Q: What surface does the binder cover on this target, the heat shock protein Hsp20 from Natrialbaceae? These are the starting sequences.

Target: MSPRTLVDSVGRFLYRQIGRANGRTQNHRSLPVDILEDETSYLVVFDAPGAEPDDVEVRYLEGNVKIRIERFRQFRDRFDMRFPGRGMELGGEAELPADAIVDPDSGTATLTETGTLSVEIPKDTSVPDGGDREDELAAGESKFESEPEPEPKSEPDPELESADEPAAEADTADASVGD

Antibody Fv: VH: QVQLPESGPRLVKPSETLSLTCSVSGESITNSDYKWTWIRQHPGKGLEWIGNINQKGRTYYSPSLKTRLTISIDTSKNQFYLRLNSATAADTAVYYCARANWPWELVPYGYFYLDVWGQGTTVTVSS VL: DIVMTQSPLSLPVTPGEPASISCRSSQSLVLNDDNNGLDWYLQKPGQSPQLLIYLGSDRASGVPDRFSGSGSGTYFTLKISRVEAEDVGVYYCMQSDEYPATFGQGTKVEIK

The predicted pose of the binder on its target:
Amino acid sequence: MSPRTLVDSVGRFLYRQIGRANGRTQNHRSLPVDILEDETSYLVVFDAPGAEPDDVEVRYLEGNVKIRIERFRQFRDRFDMRFPGRGMELGGEAELPADAIVDPDSGTATLTETGTLSVEIPKDTSVPDGGDREDELAAGESKFESEPEPEPKSEPDPELESADEPAAEADTADASVGD
Amino acid sequence: QVQLPESGPRLVKPSETLSLTCSVSGESITNSDYKWTWIRQHPGKGLEWIGNINQKGRTYYSPSLKTRLTISIDTSKNQFYLRLNSATAADTAVYYCARANWPWELVPYGYFYLDVWGQGTTVTVSS
Amino acid sequence: DIVMTQSPLSLPVTPGEPASISCRSSQSLVLNDDNNGLDWYLQKPGQSPQLLIYLGSDRASGVPDRFSGSGSGTYFTLKISRVEAEDVGVYYCMQSDEYPATFGQGTKVEIK
């Protein structure tokens, strides 16, 4: 192994490790969110970049709307991964106003093609005798509105790759000759 | 309660595929609170995380095994599986399945802990 | 990969005395102000591992209060205030903040 080959391998390894660190930082931060309100509902709008409907889960817990996104990298056979800087396991939370009384079982979630997740949670108009707000947003998850995506614009995204990109990239960086 | 018995062949010849099944009882494998995990322990050595899978089939693999490794799930049978191709003597180990608690209370922070373990099954790879 | 380093690797103990095991991570395991993504497991002789401590300091269900976890960031300690004969086995720390999840090497605790 020549000294130049060793130096190049170390440089590629370090660059890849910095990318993995950037991805971890993104994974540990709440996705940006807006909370909106009308007379009947709260609307919680998250950034959900690169998410497809099957990647997303939504839950209401202790006055918070919580989301999880397990996205994955599209396979690109012409290219080698050098800097895996995007996080693949994202999350978000939004605490509703302290006086919010909601019916989370009636909530719905909609994911746009532009990567926006809107969670609408109706206010609870019944007598507040239940008081418990830890219900899962099962209706919202099951009604993750699959409005027909416009077929002419929609590209079928092959979901062939695992969402396990950060771990895979780290192992392939060490001084190994590719093939 | 919740139990995770492992099953599969105890002897595997080199170059063949190591295949194990974890049968989940006492709970639905579709519960989104959990990820389903494979761990191994070489003779006289420590624990090694192999990979996990969620109820929707999303996987994460140990980089050292990724090229040979497949983890899959069958929610209708309440089971998840380990398949390790091209086995070598270095794959001789006790294999455990485990339930990873991935608590929603900690969202957005990513983190899990292994709160239920199977009894383990010994797999020997030898000619 | 996050490297987890335990010390000591072998710990002979006398029943009734305290014991302490340390775990160091190659990078911070802080999740938020109160929590660290660090767990402790015990593997008793001939048994599967069992969870003792999660989130750095929380005891798993059924774990006696003589076990305590402390530390933050990159340095963590498991303490047993009074070792009992049933506490023998191998103790592992683990992180899952970043894939791949990684274990420490293990600390074998045995009656001297």
């Amino acid at each position: 192994m020549s000294p130049r080959t060793l130096v190049d391998s170390v440089g590629r390894f370090l660059y890849r490790q910095i990318g993995r660190a950037n991805g971890r930082t993104q994974n540990h931060r709440s996705l940006p969110v807006d909370i909106l309100e009308d007379e009947t509902s709260y609307l919680v709008v998250f950034d959900a970049p690169g998410a497809e409907p099957d990647d997303v889960e939504v839950r209401y817990l202790e006055g918070n709307v919580k989301i999880r996104i397990e996205r994955f990298r599209q396979f690109r056979d012409r290219f080698d991964m050098r800097f895996p800087g995007r996080g693949m396991e994202l999350g978000g939370e939004a605490e509703l106003p302290a006086d919010a009384i909601v019916d989370p079982d009636s909530g719905t979630a909609t994911l746009t093609e532009t990567g926006t997740l809107s969670v609408e949670i109706p206010k609870d108009t019944s007598v507040p005798d239940g008081g418990d707000r830890e219900d899962e947003l099962a209706a919202g998850e099951s009604k993750f509105e699959s409005e027909p995506e416009p077929e002419p614009k929609s590209e079928p995204d092959p979901e062939l790759e695992s969402a396990d990109e950060p771990a895979a990239e780290a192992d392939t960086a060490d001084a190994s000759v590719g093939d | 309660q919740v139990q995770l018995p492992e099953s599969g062949p105890r002897l595997v010849k080199p170059s063949e595929t190591l295949s194990l099944t974890c049968s989940v009882s006492g709970e639905s494998i579709t519960n989104s609170d959990y990820k389903w995990t494979w761990i191994r322990q070489h003779p006289g050595k420590g624990l090694e995380w192999i990979g996990n899978i969620n109820q929707k089939g999303r996987t994460y693999y140990s980089p050292s095994l990724k090229t040979r490794l497949t983890i899959s799930i069958d929610t209708s049978k309440n089971q998840f599986y380990l398949r390790l191709n091209s086995a070598t003597a270095a794959d001789t180990a006790v294999y455990y399945c485990a339930r990873a608690n991935w608590p929603w209370e900690l969202v957005p922070y990513g983190y899990f802990y292994l709160d239920v373990w199977g009894q383990g099954t010994t797999v020997t790879v030898s000619s | 990969d996050i490297v987890m380093t335990q010390s000591p690797l072998s710990l002979p103990v006398t029943p009734g005395e305290p014991a302490s095991i340390s775990c160091r991570s190659s990078q911070s395991l802080v999740l938020n102000d109160d929590n660290n993504g660090l767990d402790w497991y015990l593997q008793k002789p001939g048994q599967s591992p069992q969870l003792l401590i999660y989130l750095g300091s929380d005891r798993a269900s059924g774990v006696p209060d003589r076990f305590s976890g402390s530390g933050s960031g990159t340095y963590f300690t498991l303490k047993i205030s009074r070792v009992e004969a049933e506490d023998v086995g191998v103790y592992y720390c683990m992180q899952s903040d970043e894939y791949p999840a990684t274990f420490g090497q293990g600390t074998k605790v045995e009656i001297k």

A: The heavy chain (HC) lies across strands rich in charged residues, including E57, K66, R68, E70 and E89, while the light chain (LC) meets a helix bearing R20 and R24. Binder residues always carry HC or LC, numbered sequentially along each chain; unlabelled residues are the target's. All structures and binding effects here are computed, not measured, and may be mistaken.

Q: What happens with HC V107Y, HC P108F and LC E98A?

A: The candidate scores far below the starting design. HC Y107 gives up valine's backbone hydrogen bond to K66, HC F108 loses proline's seat against G91 and E93, and LC A98 cannot form salt bridges with R20 and R24. Any of these losses could matter.

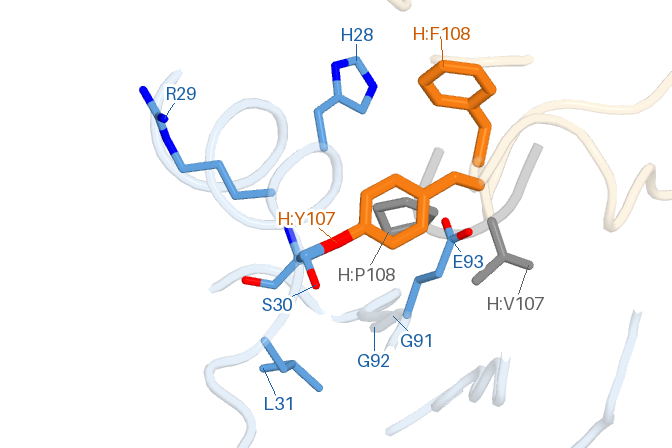
HC V107Y and HC P108F near S30, G92 and E93, overlaid on the new pose, with old side chains gray, new ones orange and target residues blue. Each close-up shows one of several predicted models, with close polar atoms joined by dashes; the description keeps to bonds found in a majority of the models.

Q: And HC Y61T with LC P100T?

A: The prediction is essentially unchanged, so the working design stays. HC Y61 only grazes D164 and A167, and LC P100 only brushes R20, so there is probably little to lose.

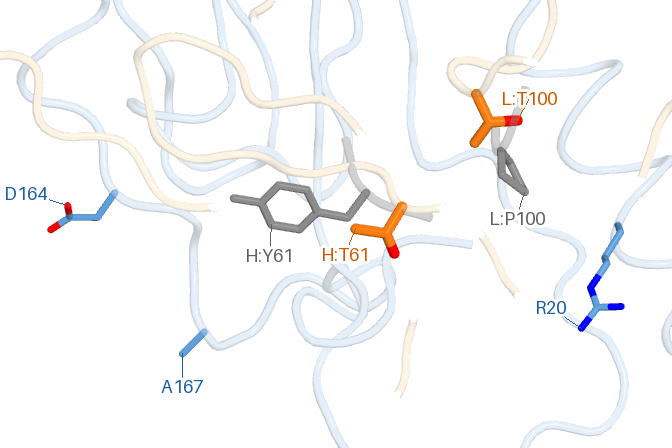
HC Y61T and LC P100T with R20, D164 and A167.

Q: How about HC Y60F, LC E98F and LC P100I?

A: This candidate underperforms in silico. HC F60 moves from A163 and D164 to E70, and LC I100 makes no lasting contact. LC F98 still leans on R24 but lacks the charge to pair with the helix's arginines, a plausible cost.

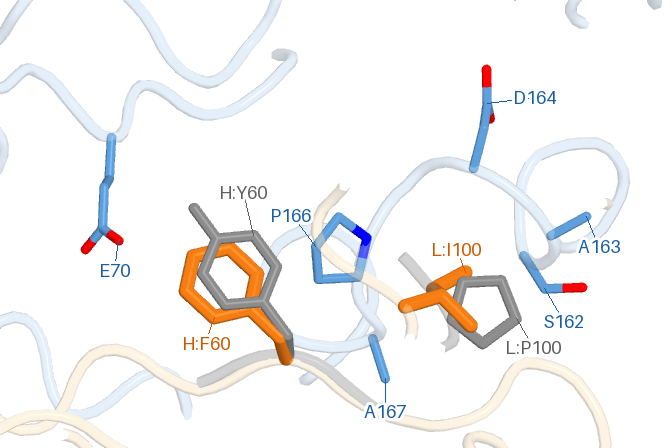
HC Y60F and LC P100I with E70, A163 and D164, overlaid on the new pose.

Q: What of HC P103K, HC L106F and HC V107L?

A: They are expected to hurt badly, and the model cannot place the binder reliably. HC P103 and HC V107 normally hydrogen-bond through their backbones to R68 and K66, while HC L106 skims K66. The changes may disturb the shape of this loop, CDR-H3.

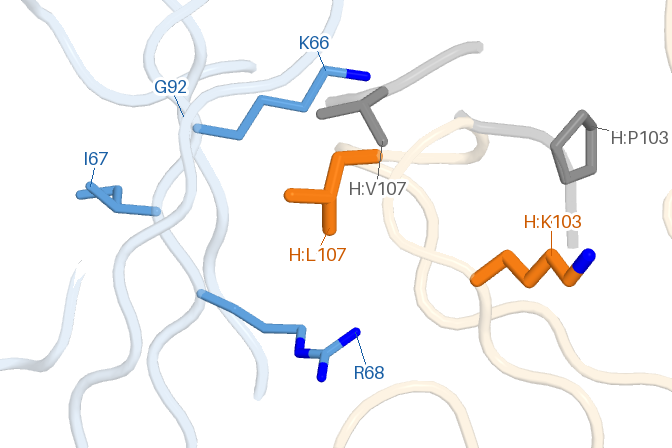
HC V107L and HC P103K with K66, I67 and R68.

Q: What do HC Y60R, HC G110F and LC L31S do?

A: They are predicted to stabilize the complex, and this becomes the working design. HC R60 leaves A163 and D164 to form a salt bridge with E89, hydrogen-bond to the R71 backbone and rest against F72. Where glycine hardly reaches H28, HC F110 contacts N27, H28 and E89, adding backbone hydrogen bonds. LC S31 drops a faint H28 contact. Both HC changes plausibly contribute, though neither appears alone.

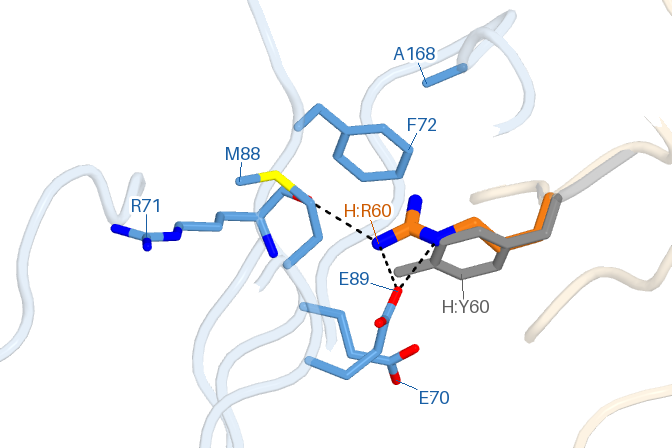
HC Y60R with R71, F72 and E89, overlaid on the new pose.

Q: From there, HC Q55Y and HC W104Y?

A: The pair scores below the working design. HC Y55 gains only a glancing touch on E57. HC Y104 keeps the backbone bond to K66 but loses tryptophan's contacts with E57, V58 and I67, suggesting that the smaller ring covers these strands less well.

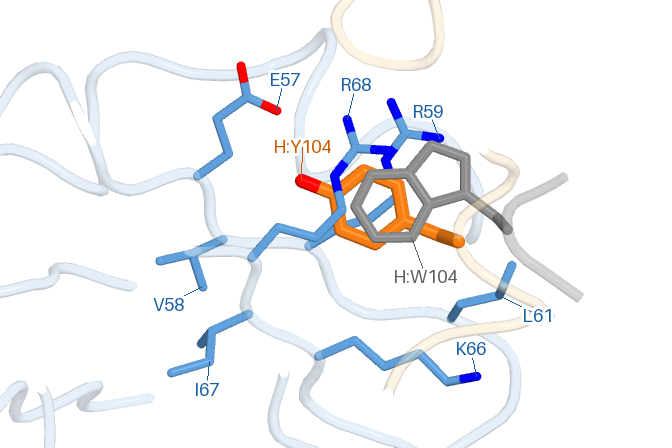
HC W104Y with E57, V58, R59, K66, I67 and R68.

Q: How do HC F110Q and LC Q27R fare?

A: This candidate outperforms the working design in silico and replaces it. HC Q110 keeps contact with N27 and E89 and the backbone bond to H28, so an aromatic ring seems unnecessary. LC R27 loses glutamine's hydrogen bond to R24 but lies against Q17 while still bonding to it. As the binder shifts, HC K56 bonds to the V56 backbone and HC P103 to R68. The credit cannot be divided.

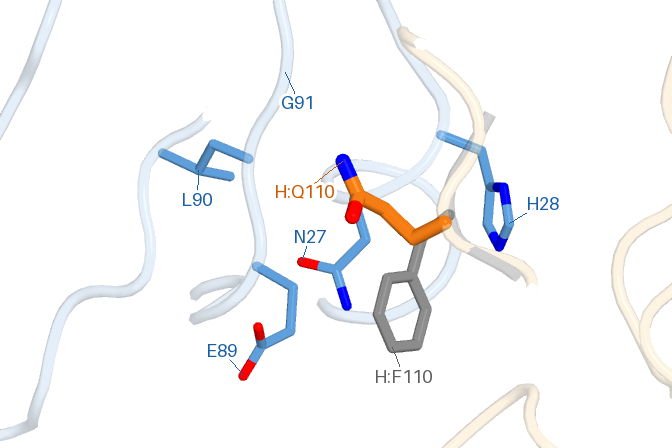
HC F110Q with N27, H28 and E89.

Q: What about HC T59I and LC S28N?

A: They score about level with the working design, which stays. HC position 59 remains marginal to F72, and LC position 28 bonds to R24 through its backbone, which either residue can supply.

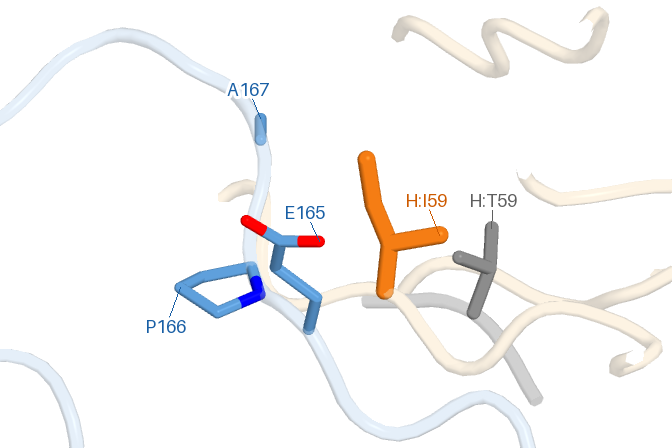
HC T59I with E165, P166 and A167.

Q: And HC L106P, HC Y109L and LC R27S?

A: By the model, this candidate is much less likely to bind. HC L109 loses tyrosine's contact with H28, and the short LC S27 no longer bonds to Q17. HC P106 may bend the loop, since the backbone bonds from HC P103 to R68 and HC V107 to K66 also disappear.

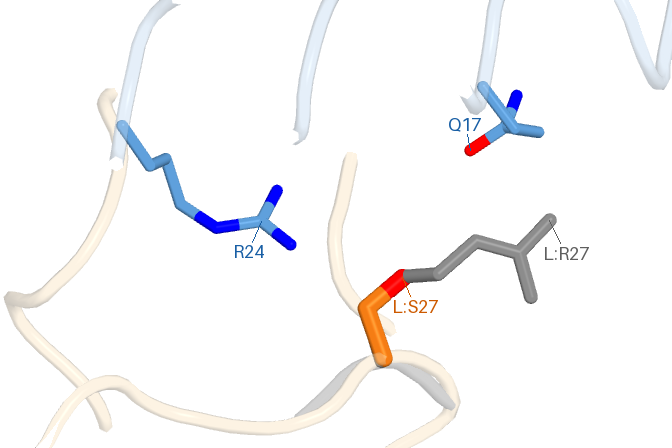
LC R27S with Q17 and R24, overlaid on the new pose.

Q: What follows from LC E98T with LC Y99F?

A: The pair is predicted to destabilize the complex sharply. LC T98 loses the R24 salt bridge and the R20 contact. Without its hydroxyl, LC F99 only brushes E89. Both polar groups may be useful against these charged partners.

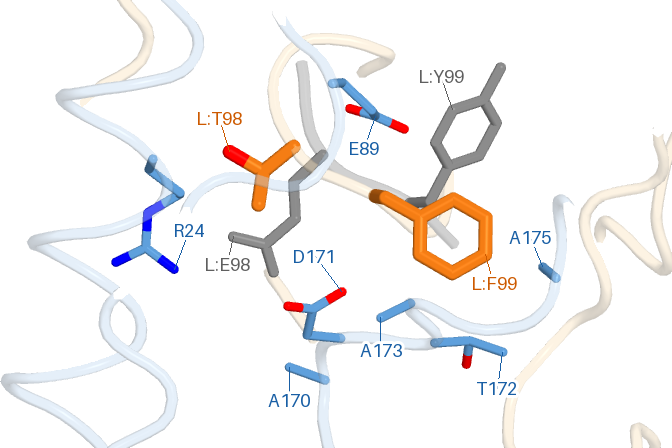
LC E98T and LC Y99F with R24 and E89, overlaid on the new pose.

Q: How about HC N54S, HC W104I and HC P108N?

A: These score far below the working design, with no dependable binding arrangement. At stake are HC N54's hydrogen bond to E70, HC W104's broad cover of the strands and HC P108's fit against S30, G91 and E93. Isoleucine probably cannot match tryptophan's reach.

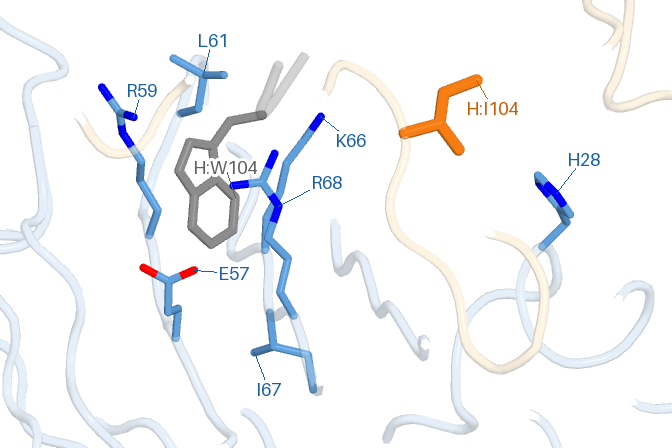
HC W104I with E57, R59, K66 and R68, overlaid on the working design's pose.

Q: What comes of HC Q55L, LC V30L and LC Y99W?

A: They are expected to hurt considerably. HC L55 lacks glutamine's amide for bonding to E57. LC L30 trades valine's fit against R24 and H28 for a backbone bond to R24, and the bulkier LC W99 leaves E89. CDR-H3 also loses backbone bonds to K66.

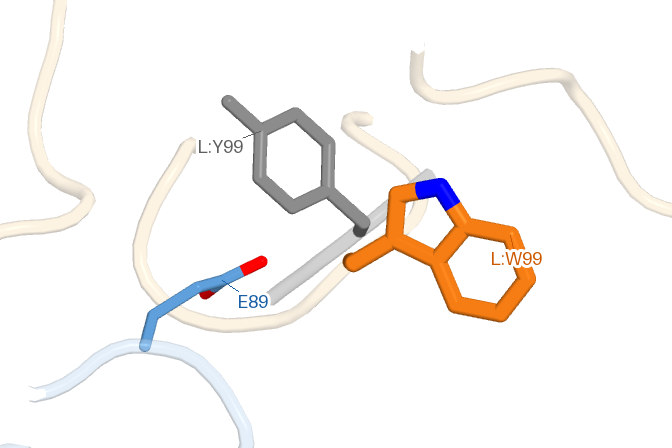
LC Y99W with E89, overlaid on the new pose.

Q: And HC K35Y, HC W102E and LC R27S?

A: The candidate underperforms in silico. HC Y35 forfeits lysine's salt bridge with E70, and LC S27 again loses Q17. HC E102 retains the backbone bond to R68 but not tryptophan's cover of R68 and E70. New salt bridges from HC R58 and HC R60 to E70 apparently do not compensate.

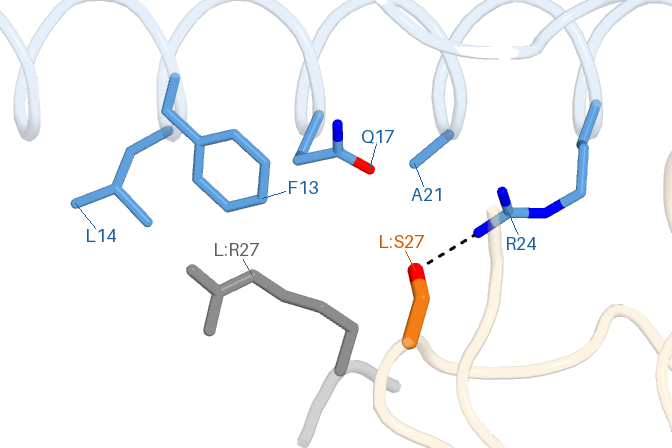
LC R27S with Q17, A21 and R24.

Q: What of HC K35L, HC R58M and HC P103R?

A: Binding is far less likely, by the model, which finds no trustworthy placement. Leucine and methionine remove the charges with which HC K35 and HC R58 pair with E70 and D55. HC R103 may also unsettle the backbone bond to R68.

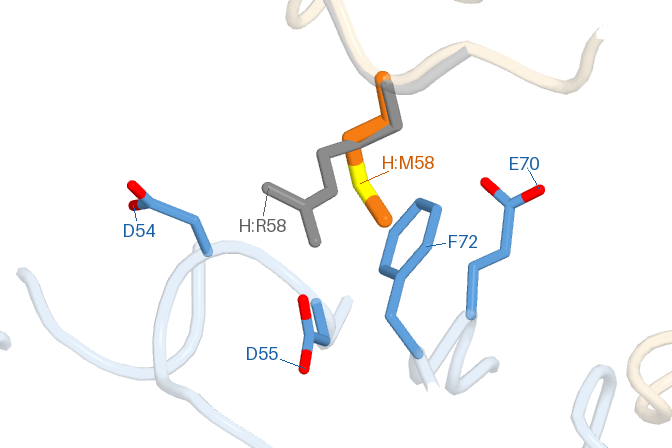
HC R58M with D55, E70 and F72, overlaid on the working design's pose.

Q: How do HC W102E, HC P108Q and LC E98Y fare?

A: They are predicted to destabilize the complex severely, leaving its geometry uncertain. The changes remove the ring over R68 and E70, the proline against G91 and the acid paired with R24. Without reliable new contacts, the cause stays open.

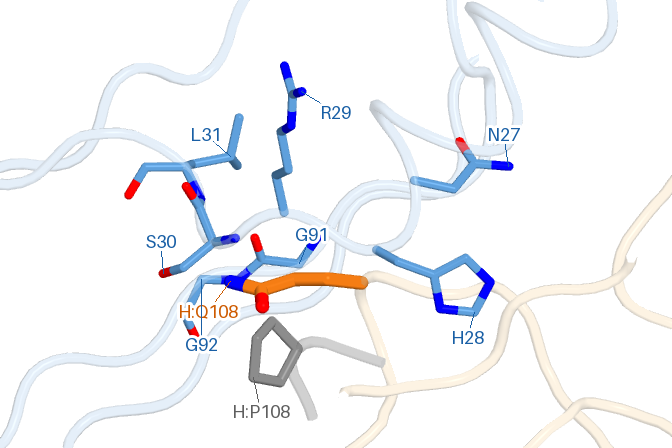
HC P108Q with S30, G91 and G92, overlaid on the working design's pose.

Q: And HC K35Y with HC L106Q?

A: This pair scores below the working design. HC Y35 hydrogen-bonds to E70 in place of the salt bridge, while HC Q106, like leucine, only skims K66. HC R60 turns toward E70, leaving R71, F72 and M88. The lost charge is a plausible cause.

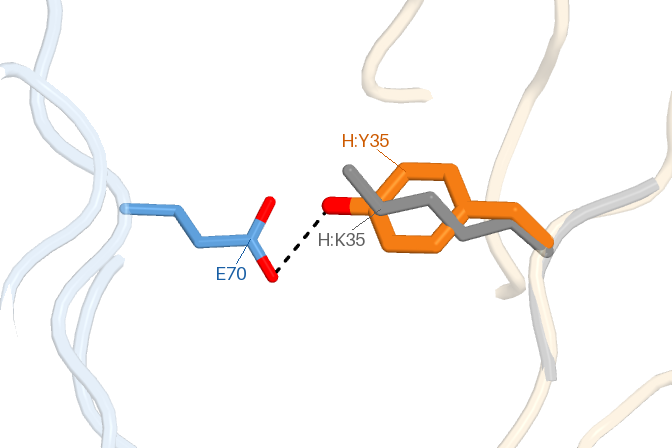
HC K35Y with E70, overlaid on the new pose.

Q: Which design comes out best?

A: The one carrying HC Y60R, HC G110Q, LC Q27R and LC L31S. It scores far above the start, with a confidently predicted interface.

Best design: VH: QVQLPESGPRLVKPSETLSLTCSVSGESITNSDYKWTWIRQHPGKGLEWIGNINQKGRTRYSPSLKTRLTISIDTSKNQFYLRLNSATAADTAVYYCARANWPWELVPYQYFYLDVWGQGTTVTVSS VL: DIVMTQSPLSLPVTPGEPASISCRSSRSLVSNDDNNGLDWYLQKPGQSPQLLIYLGSDRASGVPDRFSGSGSGTYFTLKISRVEAEDVGVYYCMQSDEYPATFGQGTKVEIK

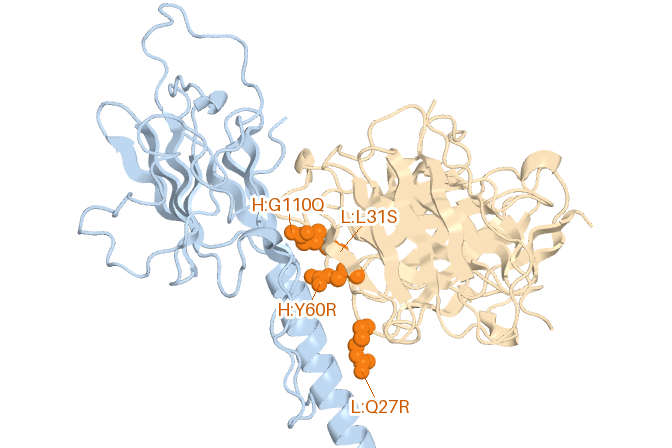
The final complex, with the target pale blue, the binder pale orange and side chains that differ from the start as orange spheres.

Q: What does this target want from a binder?

A: The predictions favor complementary charges: HC K35, HC R58 and HC R60 facing E70, D55 and E89, and LC E98 facing R24. They favor tryptophans at HC 102 and 104 across the strands, with HC P103, HC V107 and HC P108 preserving a loop whose backbone bonds to K66 and R68. Around this core, they favor polar HC N54, HC Q55, HC Q110 and LC R27 against E70, E57, N27 and Q17, and tyrosines at HC 109 and LC 99 against H28 and E89.

Marginal positions such as HC 59 and 61 look tolerant. The predictions argue against neutralizing the salt bridges, shrinking the tryptophans or replacing the CDR-H3 prolines, though every candidate combines changes, so each position's share is an inference.